The starting design was an antibody Fv directed at a phage portal protein from Paenibacillaceae. All structures and binding effects described here were predicted by a model, and none is an experimental finding.

Target sequence: MSLNDSVKAIAEGCVNAMKLADVMPGVVVSAGPLVVRADQRLNLDDDFLIVPEHLTEQKLVIGGSEILLRKGLEAGDRVVLIRQQGALNFYVAGRLAP

Starting design: VH: QVQLQESGPGLVKPSETLSLTCTVSGFSVSGYFWHWVRQAPGKGLEWLGVIAGNGDTAYNTPFTSRLTISVDTSKNQFSLKLSSVTAADTAVYYCARPGSRDSHHWGQGTLVTVSS VL: EIVLTQSPDFQSVTPKEKVTITCRASQSVGDRLHWYQQKPDQSPKLLIKHASSLQSGIPSRFSGSGSGTDFTLTINSLEAEDAATYYCQQIYRSSSTFGQGTKLEIK

The predicted pose of the binder on its target:
Amino acid sequence: MSLNDSVKAIAEGCVNAMKLADVMPGVVVSAGPLVVRADQRLNLDDDFLIVPEHLTEQKLVIGGSEILLRKGLEAGDRVVLIRQQGALNFYVAGRLAP
Amino acid sequence: QVQLQESGPGLVKPSETLSLTCTVSGFSVSGYFWHWVRQAPGKGLEWLGVIAGNGDTAYNTPFTSRLTISVDTSKNQFSLKLSSVTAADTAVYYCARPGSRDSHHWGQGTLVTVSS
Amino acid sequence: EIVLTQSPDFQSVTPKEKVTITCRASQSVGDRLHWYQQKPDQSPKLLIKHASSLQSGIPSRFSGSGSGTDFTLTINSLEAEDAATYYCQQIYRSSSTFGQGTKLEIK
Repeated sequence: MSLNDSVKAIAEGCVNAMKLADVMPGVVVSAGPLVVRADQRLNLDDDFLIVPEHLTEQKLVIGGSEILLRKGLEAGDRVVLIRQQGALNFYVAGRLAP
Repeated sequence: QVQLQESGPGLVKPSETLSLTCTVSGFSVSGYFWHWVRQAPGKGLEWLGVIAGNGDTAYNTPFTSRLTISVDTSKNQFSLKLSSVTAADTAVYYCARPGSRDSHHWGQGTLVTVSS
Repeated sequence: EIVLTQSPDFQSVTPKEKVTITCRASQSVGDRLHWYQQKPDQSPKLLIKHASSLQSGIPSRFSGSGSGTDFTLTINSLEAEDAATYYCQQIYRSSSTFGQGTKLEIK
């Protein structure tokens, strides 16, 4: 192993330890409770997921009838995840189109 | 069914390193988050840290200089090492997997005594 | 570091009465607050997740409320089996702390 290879490996290790913000794909495994699989490997439970209001269900009740204005996350949904810098938390940034 | 089992020495001498292993059955260690929690005799619960199955960690602030949590995917285990122990580190140590409503699991706990 | 302070530390209560335990955080944790029950020589048992979500298999007499810094665990119509120590836990931004605990005994 060359000196150049060793320096590169140390540098990569340092950068990875910083837990920089990163964008990655996710798939909703379940919605009640919310579980999202990040990068096809790591299941994020709801303690580590931050869901914006636009991905939560919204209903309107008019005259005893419910009208669904916005659906929440559902199993099978593909999402965009953003890792919070310096943390293990992920923001669910959006639902991908089918 | 999911089981978590702590193992390791029950007696550790002061200034040495406390080393515990949690063996996981029923789930792959690589796919989830794993916690260590301890409880000194007669005292409350104290969170030590968490490791994601990909190796990322977060530690409780007082322990950042002494605590290492690691995962071994080949053995389906995760481990704790706490260096420079004192009598204050005597406690029951629990490994745990928090999760969905039906999959929140704790090990039975193991007492570790720090004594000469 | 986020400090959780529970109240009371200890309470002796009569069966079938309503019991309220509080947990105050030194800074806002949103809804990232859990409640646990622990009986002697047992591992803690999760009762309430995210301030108010009752866990599967937990009797409906348990409920949780609150957000931000002030949280409450309520046991409606206390039963003998509820004698235990109760802990709140926050897990905000991947770190966590526990409250000091509240011990409930039956009169």

Binder residues carry the prefix H: for the heavy chain or L: for the light chain, and unprefixed residues belong to the target. Numbering is sequential along each chain.

The heavy chain covered a hydrophobic patch, with H:F33 resting against L42, L44, F48 and L88, and H:A52 against L42. Alongside, H:Y32 and the backbone of H:G31 hydrogen-bonded to the strand residue N43, while H:D56 formed a salt bridge with R83 and the backbone of H:T57 bonded to K19.

The light chain faced an acidic loop. L:K49 paired with D46, L:H34 and L:H50 hydrogen-bonded to D47, and L:I91 lay against D47. L:R32 held the backbone of D46 and L49, and L:S94 that of L88. Each mutant was built on the current lead, the best design so far, and its mutations were kept only if it ranked higher.

## Mutant 1: H:S100R and H:R101I

With H:S100R and H:R101I, the binder was expected to bind about as tightly as the starting design. In CDR-H3, the new arginine leaned on P33, which the old one had only grazed, and the isoleucine found no steady partner. Meanwhile, CDR-H2 lost contacts with L42, R83 and K19.

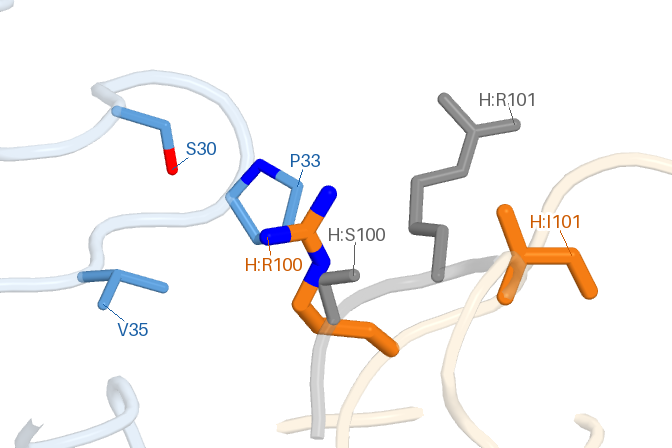
H:S100R and H:R101I, with old side chains in gray, new ones in orange, and target residues S30, P33 and V35 in blue. In every panel, a dashed line is a polar contact in that particular model; a bond that most other predictions lack is treated as absent in the text.

## Mutant 2: H:F33V and L:I91N

For the H:F33V and L:I91N mutant, predicted affinity stayed roughly level with the current lead. The smaller valine in CDR-H1 still reached F48 and L88 but fell short of L42 and L44. In CDR-L3, the asparagine replaced packing against D47 with a hydrogen bond, while L:H34 lost its own bond to that residue.

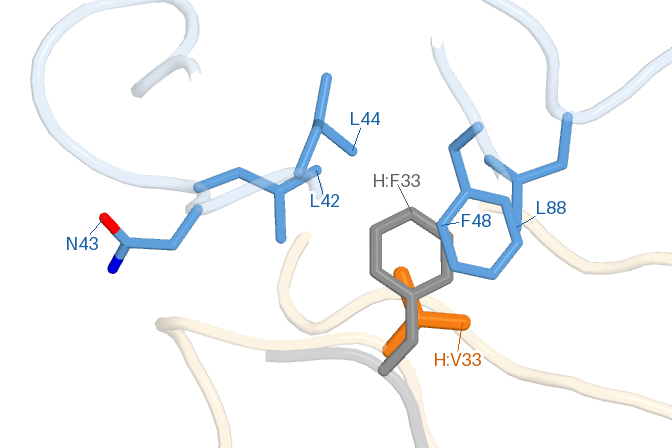
H:F33V beside target residues L42, L44, F48 and L88.

## Mutant 3: H:W34L and L:Y92L

In terms of predicted binding, H:W34L and L:Y92L left the binder on par with the current lead. Neither position, in CDR-H1 and CDR-L3 respectively, touched the target steadily before or after, which probably explains why removing the aromatic rings mattered so little.

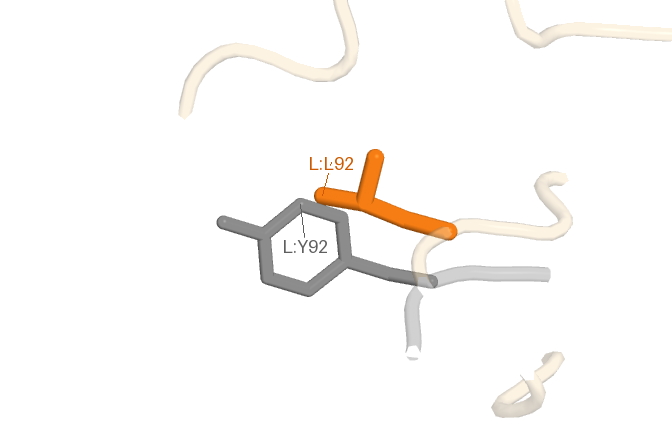
L:Y92L, with no target residue near enough to be drawn.

## Mutant 4: H:D56L and H:R101Q

The binder with H:D56L and H:R101Q was predicted to bind about as avidly as the current lead. The leucine in CDR-H2 gave up the salt bridge to R83, kept contact with L88 and added K19, while the glutamine had no steady partner. New nonpolar packing may have offset the lost charge pair.

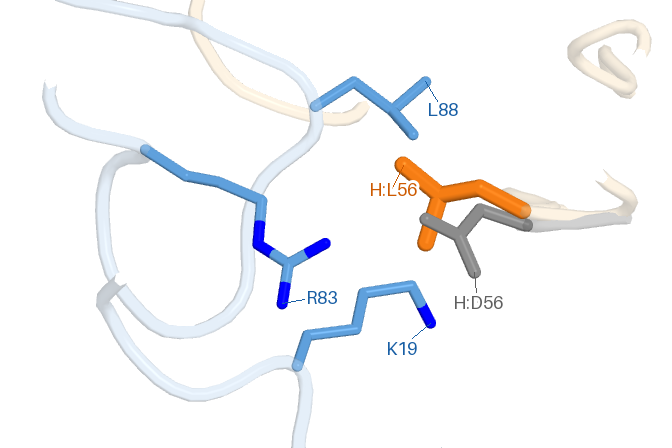
H:D56L with target residues K19, R83 and L88.

## Mutant 5: H:G31N and H:F33W

With H:G31N and H:F33W, binding was expected to be about as tight as in the current lead. H:N31 kept the bond to N43, which ran from backbone to backbone and needed no particular side chain. The tryptophan covered the same hydrophobic residues as the phenylalanine, so its larger ring brought no new partner.

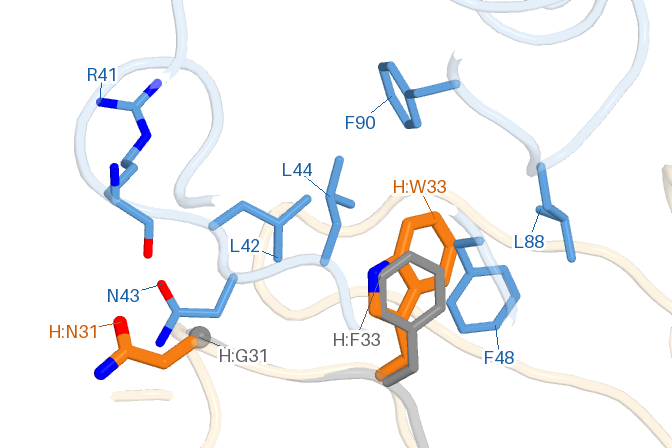
H:G31N and H:F33W near target residues L42, N43, L44, F48 and L88.

## Mutant 6: H:Y32I and L:H50Y

For the H:Y32I and L:H50Y mutant, computed affinity fell below that of the current lead. H:Y32 had bonded to N43, and L:H50 in CDR-L2 had engaged D46 and D47. The mutant could not be placed reliably on the target, so its contacts, and the cause of the drop, remained unknown.

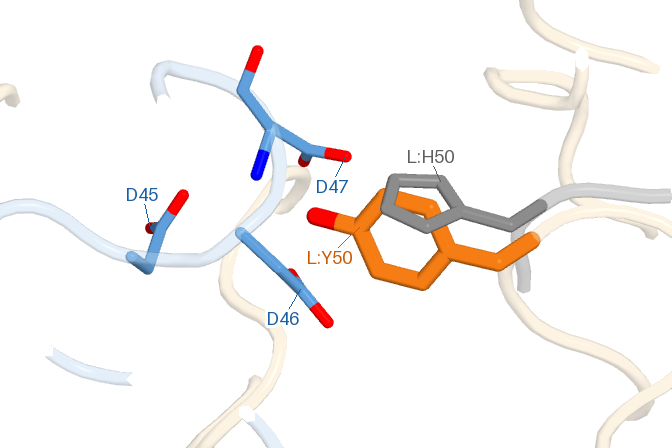
L:H50Y, overlaid on the current lead's pose, near target residues D45, D46 and D47.

## Mutant 7: H:Y32L and L:I91H

In modelled binding, H:Y32L and L:I91H made the binder inferior to the current lead. The leucine still touched N43 but had no hydroxyl to bond with it. The histidine lay against F48, whereas the isoleucine had met D47, and L:S94 stopped packing against L88. Because the mutations came together, neither could be blamed alone.

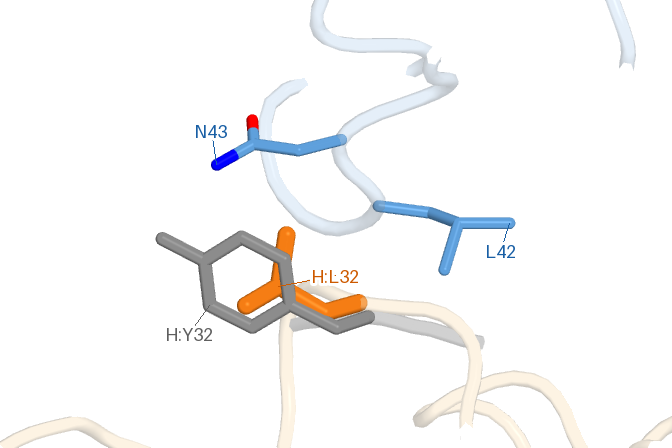
H:Y32L beside target residues L42 and N43.

## Mutant 8: H:Y32V and L:R93K

The binder with H:Y32V and L:R93K was expected to bind about as avidly as the current lead. The valine touched D45 instead of N43, and H:G31 lost its bond to N43 too. However, H:N54 gained a backbone bond to R41 and settled against R41 and L42, perhaps compensating along the same strand. The lysine, like the arginine, only brushed Q84 and N89.

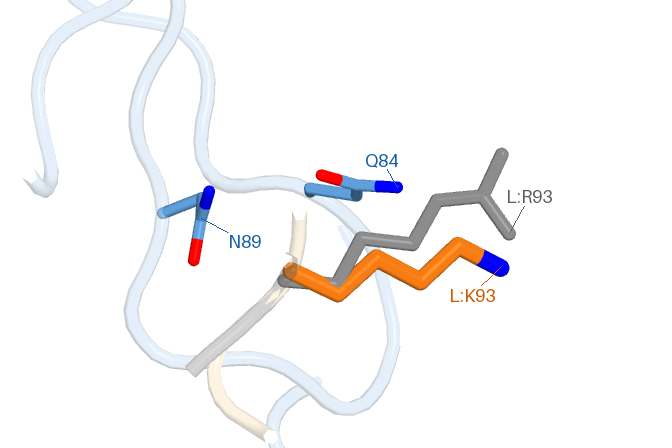
L:R93K near target residues Q84 and N89.

## Mutant 9: H:F33L and L:R93N

With H:F33L and L:R93N, the binder was expected to bind more tightly, and it became the current lead. The leucine retained L44 and F48, while H:H35, H:V50 and L:I91 all gained contact with F48. Replacing the rigid ring may have let these neighbors close in. The asparagine also turned a glancing contact into a hydrogen bond with N89, so either mutation could have contributed.

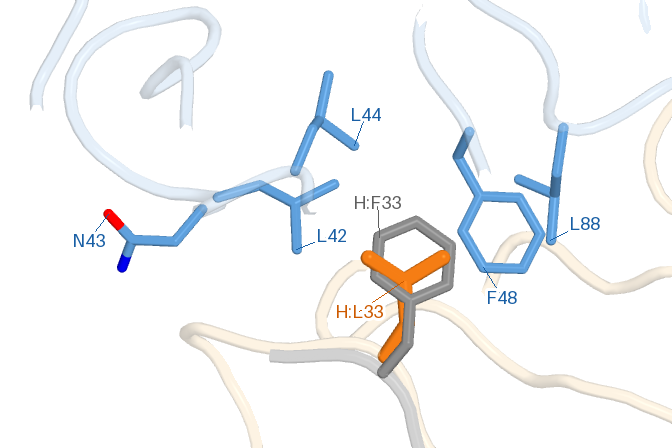
H:F33L beside target residues L42, L44, F48 and L88.

## Mutant 10: H:G31D and L:I91H

For the H:G31D and L:I91H mutant, predicted affinity rose, and both mutations joined the current lead. The contacts did not explain why: H:D31 kept the backbone bonding to N43, and L:H91 met D47 and F48 as the isoleucine had. L:I91H had also been part of mutant 7, so its companion mutation or the surrounding sequence evidently mattered.

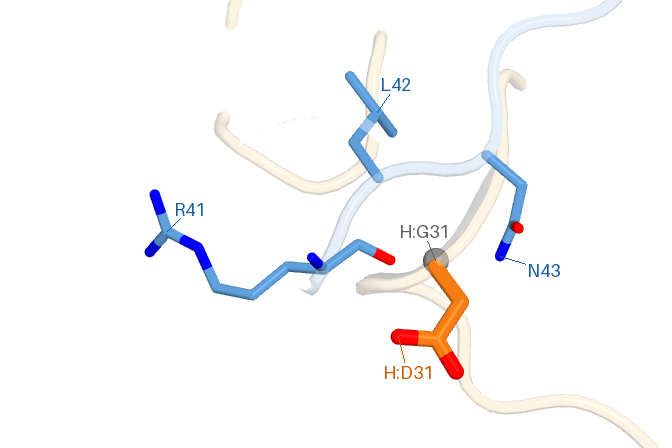
H:G31D alongside target residues R41, L42 and N43.

## Mutant 11: H:L33F and L:H91I

In terms of predicted binding, the reversions H:L33F and L:H91I left the binder inferior to the current lead. The phenylalanine added contact with L42 and the isoleucine kept D47 and F48, but H:H35 came away from F48 and L:K49 lost a salt bridge to D47. This suggested that H:L33, L:H91 or both had been helping.

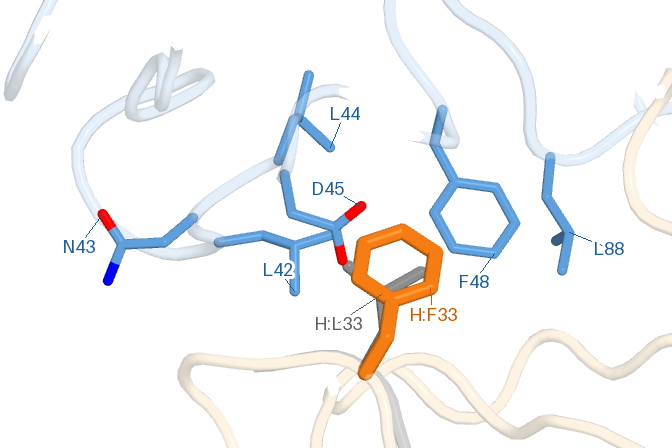
H:L33F with target residues L42, L44, F48 and L88.

## Mutant 12: H:P98M and L:S94G

The binder with H:P98M and L:S94G was predicted to bind more avidly, and it took over as the current lead. The methionine in CDR-H3 just reached D45 and D47, where the proline had made no steady contact. The glycine gave up the serine's packing against A87 and L88. Elsewhere, H:L33 gained L42 and L:K49 lost its salt bridge to D46. These contacts offered no clear explanation, though both mutations free the backbone and may have let the loops settle better.

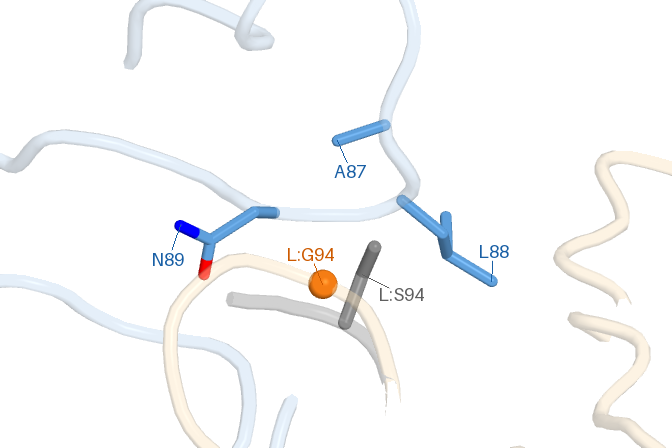
L:S94G near target residues A87, L88 and N89.

## Mutant 13: H:G53W and L:H91Y

With H:G53W and L:H91Y, the binder was expected to bind far less tightly than the current lead. The tryptophan in CDR-H2 pressed against R41 and L42, where the glycine had only skimmed L42. The tyrosine kept D47 and F48, while L:H50 lost a hydrogen bond to D46. New salt bridges also formed, so the contacts alone did not account for the large drop. Either bulkier ring may have strained the fit.

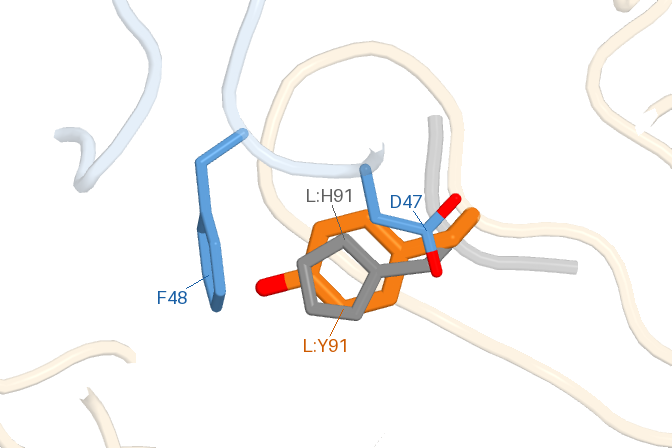
L:H91Y beside target residues D47 and F48.

## Mutant 14: H:L33H and L:H50R

For the H:L33H and L:H50R mutant, modelled affinity fell relative to the current lead. The histidine lost L44 and L88, and both H:H35 and H:V50 parted from F48. The arginine traded a hydrogen bond with D46 for a salt bridge. A polar ring in the hydrophobic patch was a plausible cause, though it was not tested alone.

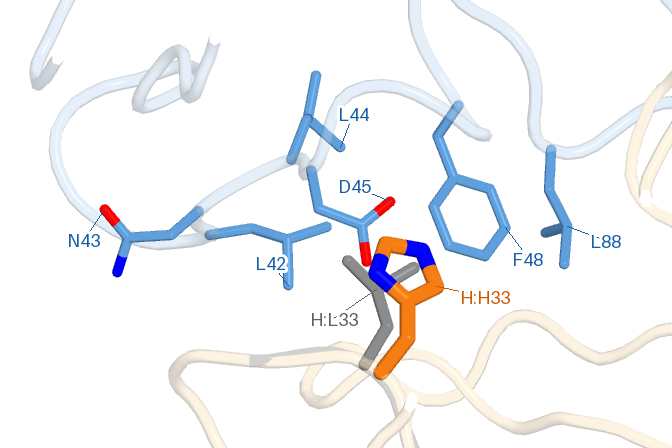
H:L33H facing target residues L42, L44, F48 and L88.

## Mutant 15: H:T57I and L:H50N

In computed binding, H:T57I and L:H50N put the binder on par with the current lead. The isoleucine lost the hydrogen bond to K19 and only grazed L88. The asparagine preserved a bond to D46, suggesting that a smaller polar group could serve there, and L:K49 switched from D47 to D45 and D46.

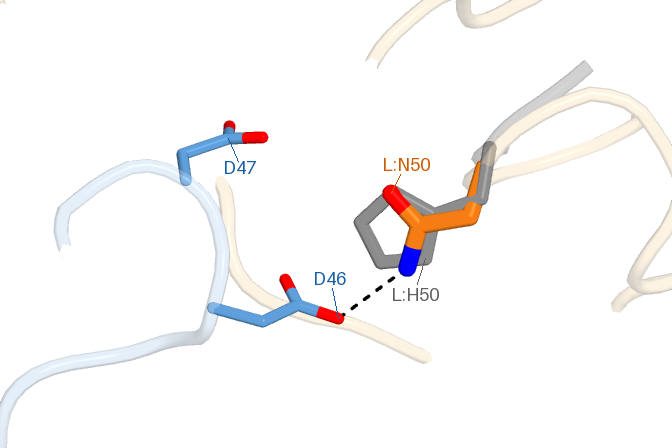
L:H50N with target residues D46 and D47.

## Mutant 16: H:Y32F and L:G94Y

The binder with H:Y32F and L:G94Y was expected to bind less avidly than the current lead. The phenylalanine stayed against N43, and the new tyrosine bonded to Q84 and lay along Q84 and A87, where the glycine had hardly met the target. The added contacts left the decline unexplained, although the missing hydroxyl or the new bulk in CDR-L3 may have carried a cost.

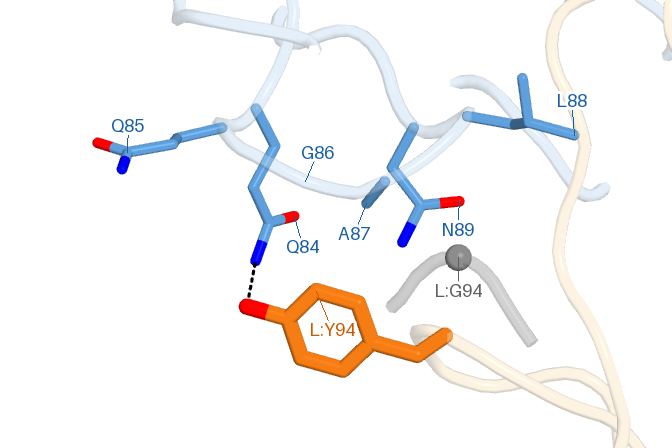
L:G94Y beside the target loop from Q84 to N89.

## Mutant 17: H:H35V and L:G94Q

With H:H35V and L:G94Q, the binder was expected to bind about as tightly as the current lead. The valine largely withdrew from F48, while the glutamine rested on A87. H:L33 lost L44 and the light chain lost hydrogen bonds to D46, but a new salt bridge from H:R97 to D45 and extra packing around A87 and L88 may have made up the difference.

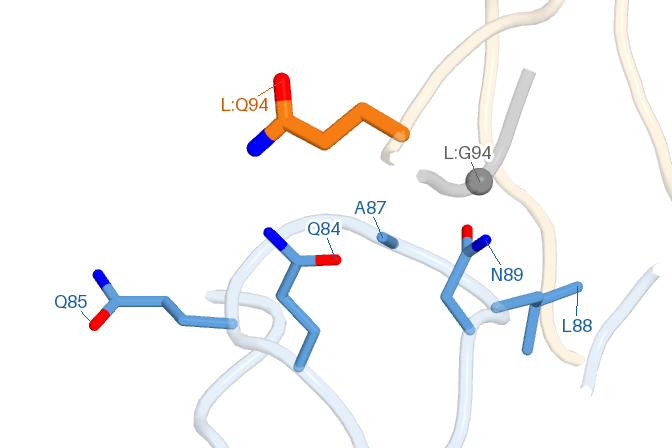
L:G94Q near target residues Q84, A87, L88 and N89.

## The final design and what the target favored

Mutant 12 was the best design overall, with predicted binding far better than that of the starting design. It carried H:G31D, H:F33L, H:P98M, L:I91H, L:R93N and L:S94G, and its interface was modelled with confidence.

Final design: VH: QVQLQESGPGLVKPSETLSLTCTVSGFSVSDYLWHWVRQAPGKGLEWLGVIAGNGDTAYNTPFTSRLTISVDTSKNQFSLKLSSVTAADTAVYYCARMGSRDSHHWGQGTLVTVSS VL: EIVLTQSPDFQSVTPKEKVTITCRASQSVGDRLHWYQQKPDQSPKLLIKHASSLQSGIPSRFSGSGSGTDFTLTINSLEAEDAATYYCQQHYNGSSTFGQGTKLEIK

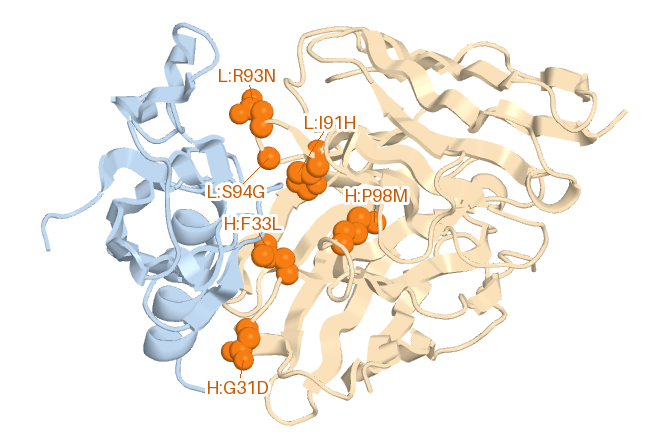
The whole final complex, with the target in pale blue, the binder in pale orange and the mutated side chains as orange spheres.

Because mutations came in pairs, preferences at single positions are inferences. The predictions favored a hydrophobic side chain at H:33 to cover L42, L44, F48 and L88. Leucine featured in the best designs, with H:H35, H:V50 and L:H91 gathered around F48 and H:A52 against L42 and L88. Beside this patch, H:D31 held N43 through its backbone and H:Y32 rested against it.

At the acidic loop, the predictions favored positive charges and hydrogen-bond donors: L:R32, L:H34, L:K49 and L:H50 around D46 and D47, with asparagine tolerated at L:50. At the rim, the best design used L:N93 to bond to Q84, along with glycine at L:94 and methionine at H:98. The links from H:D56 to R83 and from H:T57 to K19 appeared dispensable.

The predictions argued most strongly against combining large aromatics at H:53 and L:91. They also gave reason to be wary of a polar residue at H:33, of tyrosine at L:94, of tyrosine or arginine at L:50, and of replacing H:Y32. Overall, they favored a close fit around F48 and polar partners for the acidic loop over simply adding bulk or contacts.